Client: The target is thioredoxin from Halobacteria: MDAAVVRHLDDERDFEAFVTSHEVVLVEFYTTGCPKCAAMEPVLGTVARATGVPVGLCDLGSVPVVERFDIASTPTLILFTNGDPADRLAEGFVGADRLVEFVDAVQE

The starting design is a 91-residue minibinder: DDREIARSLTLADARRIRREMERLAEEYEGLDPERVVAIASFYSRVANLFVVYLLDRGEEDRELMGAAIMAHVAAEDLYLEVKRRLKRERR

Folding the sequences together gives this model.
Amino acid sequence: MDAAVVRHLDDERDFEAFVTSHEVVLVEFYTTGCPKCAAMEPVLGTVARATGVPVGLCDLGSVPVVERFDIASTPTLILFTNGDPADRLAEGFVGADRLVEFVDAVQE
Amino acid sequence: DDREIARSLTLADARRIRREMERLAEEYEGLDPERVVAIASFYSRVANLFVVYLLDRGEEDRELMGAAIMAHVAAEDLYLEVKRRLKRERR
């Protein structure tokens, strides 16, 4: 199965549909050419599998709706609950163990 | 300490870590799972620190960076899989 574990969000419509698609989702906000962002992508696959939380990848340059989240650095990870931002992590590259803890903490 | 170990790693080391974690993922049922978890946890942490070190120094070698990331991923996948099985077996 190659669908839907980690997905690119191509535009505003994709983004809005994704964040309302499940009770909890994780979105990574990135920019093209960001080395820390590129390094995170394989790690996010592990996180999606370990937590069962769908993961979306959102390019700040392609999805203008993301301006409302005041993203100051990339990568920034935001957990959404029922379409609303619940928590964020903007620490640069973090490993899968830290991300799994981040995701699990929101669900308590 | 783990940071000194991580900073000393090479491309060959990262590739070896990945291969060893993948081998253990296929073979661990004949081994002590608590030992496998400990090994996987250690290499996941060391490879994570290596990725961070490479990023901080501005490393541009994509082969080296990819190997470091995949070593971390392989170790973490093994760790999570064996930890989940240990939980089932102790029930």

How does it sit on the target?

Consultant: Every structure and outcome here is a computed prediction, untested by experiment. The binder uses its third and fourth helices. On helix 3, Val51, Val52 and Leu55 gather around the target's loop residue Phe93, and Leu55 also reaches target Pro35, Lys36 and Ala39.

On helix 4, Ile69 and Val73 cover a helical patch formed by target Ala39, Pro42 and Val43. Binder His72 rests on target Gly95 and hydrogen-bonds to the backbone of Ala96. Binder Glu76 lies against target Thr46, Ala96 and Asp97, while binder Asp77 makes a hydrogen bond to target Thr46 and a salt bridge to Arg49.

Client: Take that as the incumbent, the best design so far, on which each variant is built. What does Asp77Pro do?

Consultant: Asp77Pro is predicted to impair binding severely. The links to target Thr46 and Arg49 go with the aspartate, and the binder can no longer be placed reliably. Proline also lacks the backbone NH that a helix needs, so distortion of helix 4 may matter more than those lost contacts.

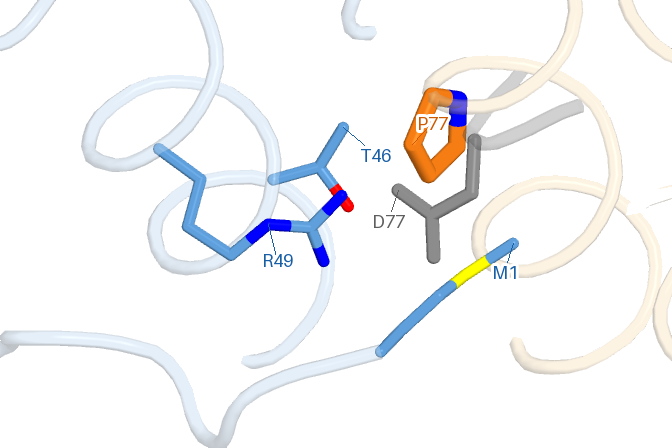
Binder Asp77Pro near target Thr46 and Arg49, with the old side chain gray, the new one orange and target residues blue. In every panel, a dashed line is a polar contact in that particular model; the description keeps to bonds found in a majority of the models.

Client: And Ile69Val, earlier in that helix?

Consultant: Ile69Val is predicted to improve binding greatly, and this variant becomes the incumbent. Valine touches target Ala39 and Pro42 just as isoleucine does, so the contacts alone don't explain the gain. Perhaps being one carbon smaller lets the helix settle more comfortably.

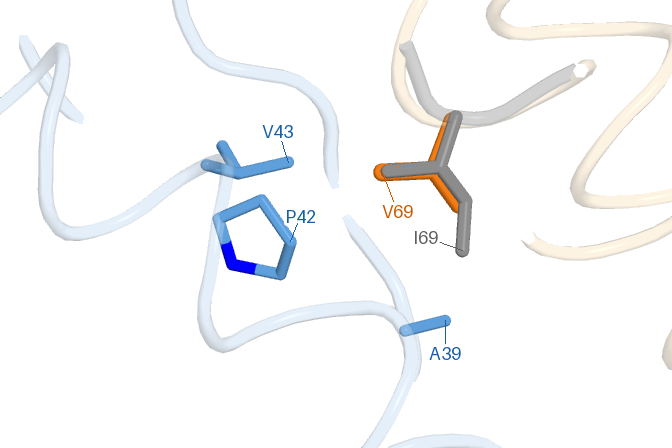
Binder Ile69Val beside target Ala39, Pro42 and Val43.

Client: What about Leu80Gln?

Consultant: The prediction is that Leu80Gln sharply impairs binding, so leucine stays. On helix 4 it only grazes target Thr46 and Ala50, yet with glutamine no dependable bound arrangement emerges. A flexible amide may suit this spot poorly, though such light contacts don't account for so large a loss.

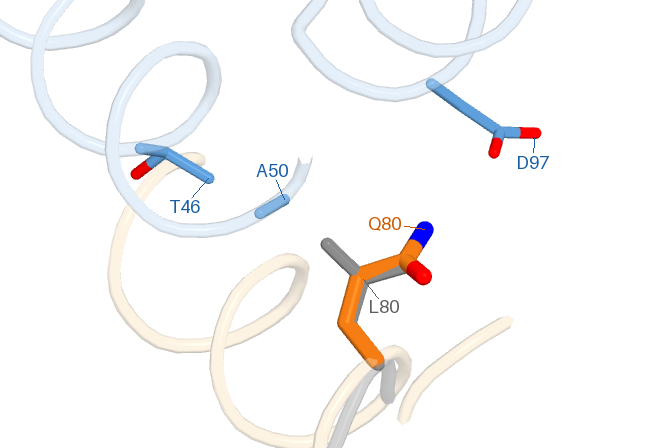
Binder Leu80Gln laid onto the earlier design's pose, near target Thr46, Ala50 and Asp97.

Client: How does Asn48Ser fare on helix 3?

Consultant: Asn48Ser leaves predicted binding about the same and isn't kept. Both polar side chains merely brush target Phe93 and Gly95, which suggests that neither contributes much.

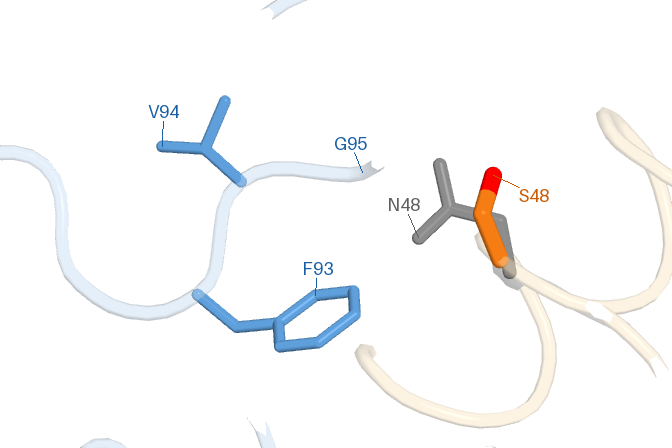
Binder Asn48Ser beside target Phe93, Val94 and Gly95.

Client: What happens when Glu76Lys reverses a charge?

Consultant: Glu76Lys is expected to impair binding heavily, and the incumbent stands. There, the glutamate presses against target Ala96 and Asp97, putting two negative charges close together. Lysine might seem the natural partner for that aspartate, but the variant has no convincing docked position. Its long side chain may not fit, whatever its charge.

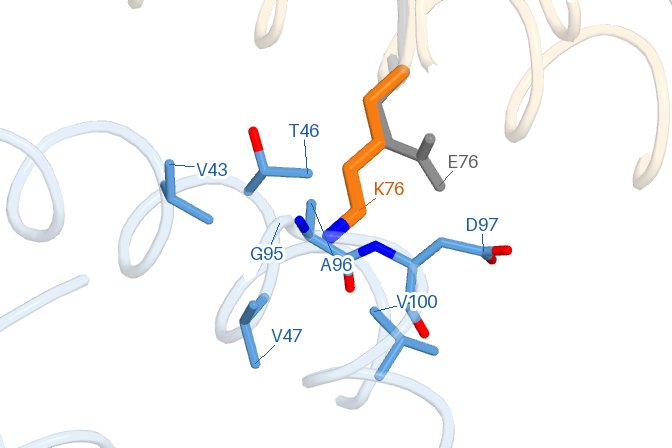
Binder Glu76Lys overlaid on the earlier design's pose, among target residues including Thr46, Ala96 and Asp97.

Client: And Pro33Lys together with Glu34Asp?

Consultant: The pair is predicted to improve binding, and both substitutions join Val69 in the incumbent. Neither helix 3 position has a lasting contact with the target before or after, so the interface offers no explanation. An effect on the binder's own fold is possible, and neither substitution can be credited separately.

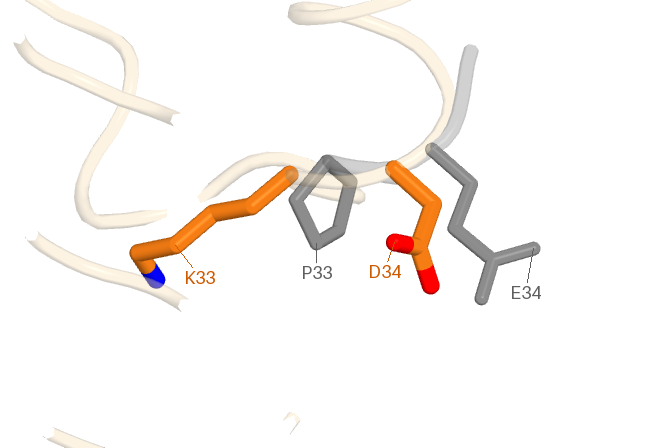
Binder Pro33Lys and Glu34Asp, with no target residue near enough to be drawn.

Client: What do Val52Trp and Val73Tyr do together?

Consultant: They are predicted to impair binding drastically, and both valines stay. In the incumbent, Val52 skims target Phe93, while Val73 nestles against target Pro42 and Val43. With two bulky aromatics, the binder's placement becomes uncertain. Crowding is plausible, but this variant can't show which substitution is responsible.

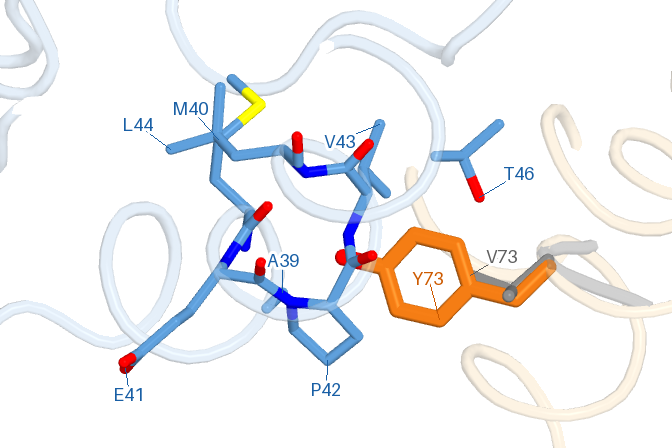
The pair's Val73Tyr substitution laid onto the earlier design's pose, near target residues including Pro42, Val43 and Thr46.

Client: Back at position 76, what about Glu76Ser?

Consultant: Glu76Ser is predicted to improve binding and is carried forward. Where glutamate lies against target Ala96 and the like-charged Asp97, serine only lightly touches target Thr46 and Ala96. Binder His72 now reaches target Val43 and binder Leu80 settles on target Ala50, though binder Met70 eases off target Pro42. Relief of charge repulsion may help, but given the lysine result, small size probably matters too.

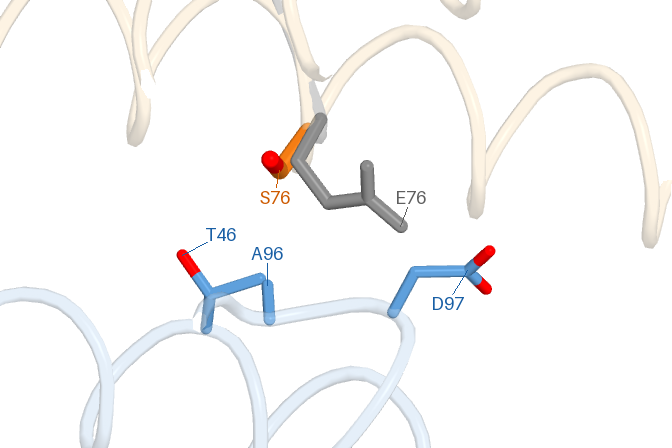
Binder Glu76Ser beside target Thr46, Ala96 and Asp97.

Client: How does His72Tyr compare with that incumbent?

Consultant: His72Tyr is predicted to impair binding, so histidine remains. Either ring lies against target Val43 and Gly95 and hydrogen-bonds to the backbone of Ala96, leaving the loss unexplained by contacts. The longer tyrosine may make that bond with less favorable geometry.

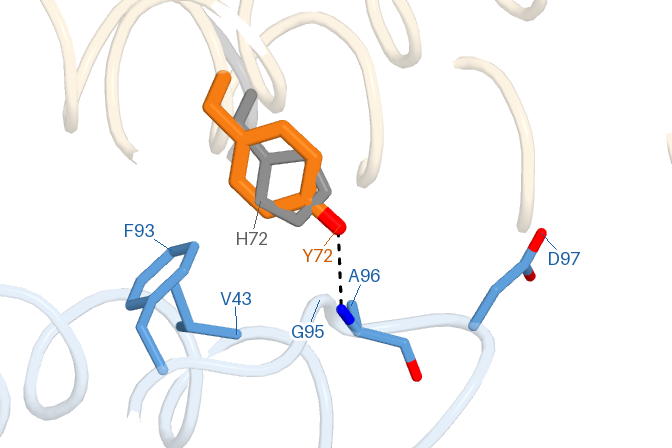
Binder His72Tyr with target Val43, Gly95, Ala96 and their neighbors.

Client: And Tyr79Arg, further along helix 4?

Consultant: With Tyr79Arg, computed binding is essentially unchanged, and so is the incumbent. Tyrosine hardly reaches target Asp97, whereas arginine lies against it and forms a salt bridge. Binder Ser44 and Ser76 also gain hydrogen bonds to that aspartate, and binder Met70 returns to target Pro42. However, the binder's His72 and Leu80 lose their packing against target Val43 and Ala50. The new polar bonds may only offset that loss and the cost of shedding water.

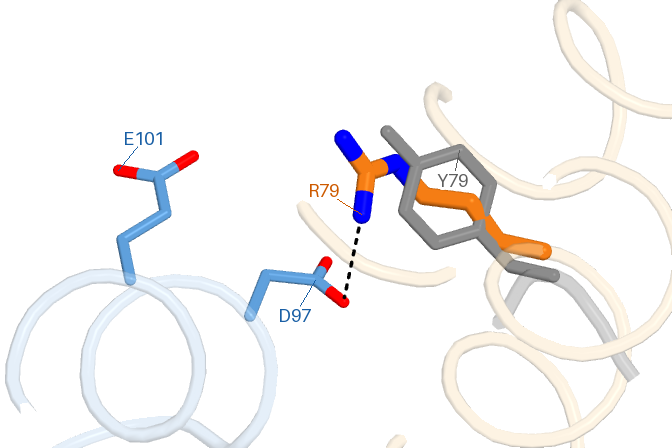
Binder Tyr79Arg near target Asp97 and Glu101.

Client: What does Val73Tyr do alone?

Consultant: By itself, Val73Tyr is predicted to impair binding severely, and it is dropped. Valine's fit against target Pro42 and Val43 gives way to a complex with no reliable arrangement, probably because there is no room for the ring. This substitution could explain the earlier pair's loss, while the effect of Val52Trp alone stays unknown.

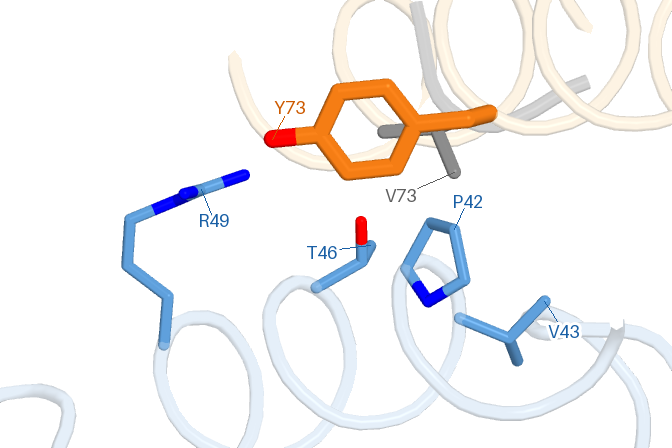
Binder Val73Tyr near target Pro42, Val43, Thr46 and Arg49.

Client: What about Leu55Phe on helix 3?

Consultant: Leu55Phe makes little difference to predicted binding, so leucine is retained. Phenylalanine keeps the contacts with target Pro35, Lys36 and Phe93 and adds Ala39. Elsewhere, binder Met70 and Tyr79 gain packing against target Pro42 and Asp97, while binder Val69 and His72 lose it against target Pro42 and Val43. The site seems to accept a larger hydrophobic group by trading contacts.

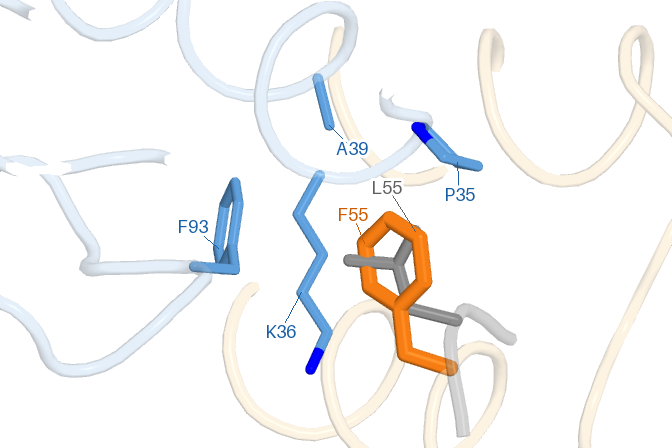
Binder Leu55Phe among target Pro35, Lys36, Ala39 and Phe93.

Client: And Met70Tyr on helix 4?

Consultant: Modelled binding holds about level with Met70Tyr, which isn't adopted. Tyrosine rests against target Pro42, which methionine only grazes. Aromatic rings often pair well with proline, but here the fuller contact brings no evident benefit.

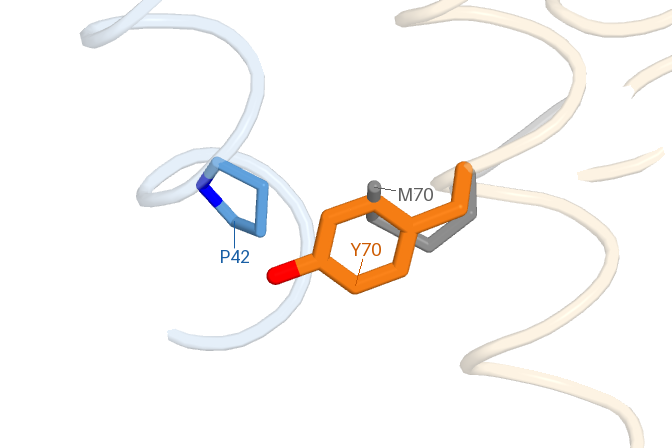
Binder Met70Tyr beside target Pro42.

Client: How about Arg84Leu?

Consultant: Arg84Leu is predicted to leave binding much as it is, and the incumbent stays. Arginine, far along helix 4, just brushes target Ala50, and leucine makes no persistent contact. The position appears peripheral.

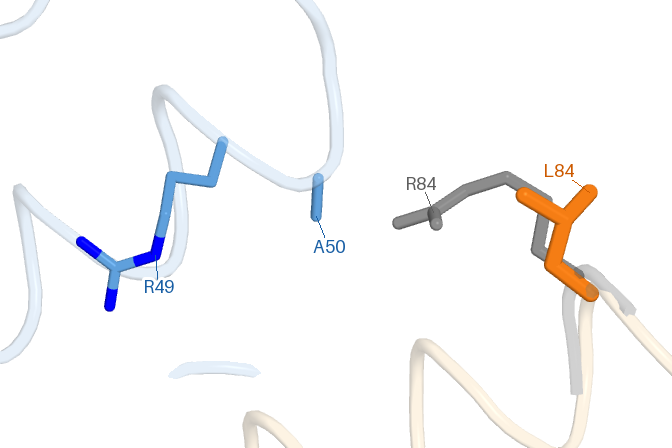
Binder Arg84Leu near target Arg49 and Ala50.

Client: What does Leu80His do?

Consultant: Leu80His has no appreciable effect on predicted binding and isn't carried forward. Histidine keeps leucine's contact with target Ala50, adds Val100 and hydrogen-bonds to Asp97. Binder Ser44 also bonds to that aspartate, binder Met70 meets target Pro42, and binder His72 shifts its packing from target Val43 to Ala96. Polarity alone therefore seems a poor explanation for the glutamine result, although that variant is built on an earlier incumbent.

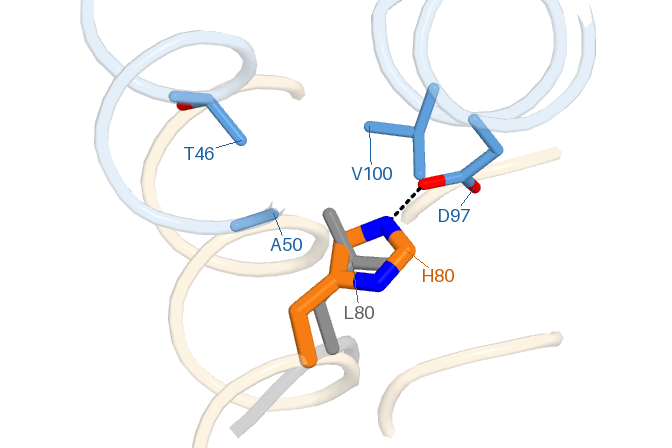
Binder Leu80His among target Thr46, Ala50, Asp97 and Val100.

Client: And Ser76Thr combined with Asp77Val?

Consultant: Together they leave expected binding about the same, and neither is kept. Threonine sits more fully against the target than serine, at Ala96 and Asp97. Valine only skims target Thr46, giving up aspartate's hydrogen bond there and its salt bridge to Arg49. Binder Met70 gains target Pro42, while binder His72 and Leu80 slip from target Val43 and Ala50. One substitution could be compensating for the other, but those polar links look dispensable here, which fits the idea that proline harms the helix itself.

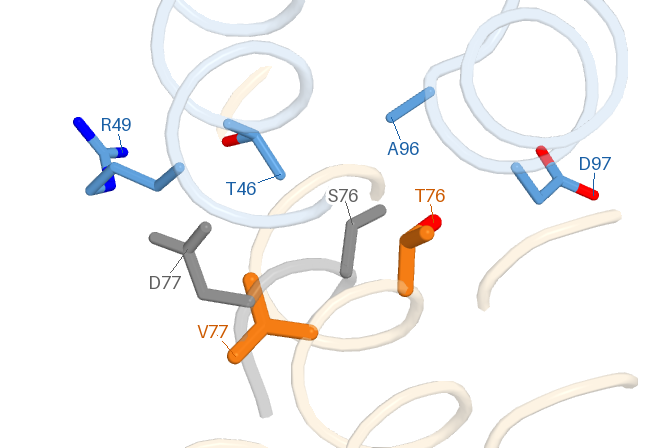
Binder Ser76Thr and Asp77Val near target Thr46, Arg49, Ala96 and Asp97.

Client: Which design comes out best overall?

Consultant: The one carrying Pro33Lys, Glu34Asp, Ile69Val and Glu76Ser. It is predicted to bind far better than the start, with a confidently modelled interface.

Its sequence is: DDREIARSLTLADARRIRREMERLAEEYEGLDKDRVVAIASFYSRVANLFVVYLLDRGEEDRELMGAAVMAHVAASDLYLEVKRRLKRERR

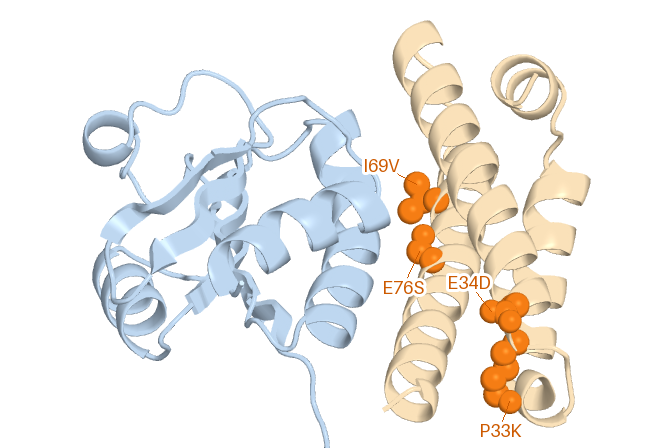
The whole final complex, with the target pale blue, the binder pale orange and side chains that differ from the start as orange spheres.

Client: So what does this target want from a binder?

Consultant: The predictions favor compact hydrophobic side chains over target Ala39, Pro42 and Val43, with valine at binder positions 69 and 73. On helix 3, hydrophobic Val51 and Leu55 cover target Phe93, and position 55 also accepts phenylalanine. Histidine is preferred to tyrosine at binder position 72, bonding to the backbone of target Ala96, and a small residue such as serine suits position 76. Binder Asp77 engages target Thr46 and Arg49, though valine is tolerated there alongside Thr76. Leucine or histidine serves at binder position 80, against target Ala50. Away from the interface, binder Lys33 and Asp34 are favored as a pair.

In the binder, the predictions argue against proline at 77, tyrosine at 72 or 73, long charged residues at 76 and glutamine at 80. Extra contacts around the rim, even a salt bridge, bring no clear predicted gain, so a comfortable fit at the center appears to matter most.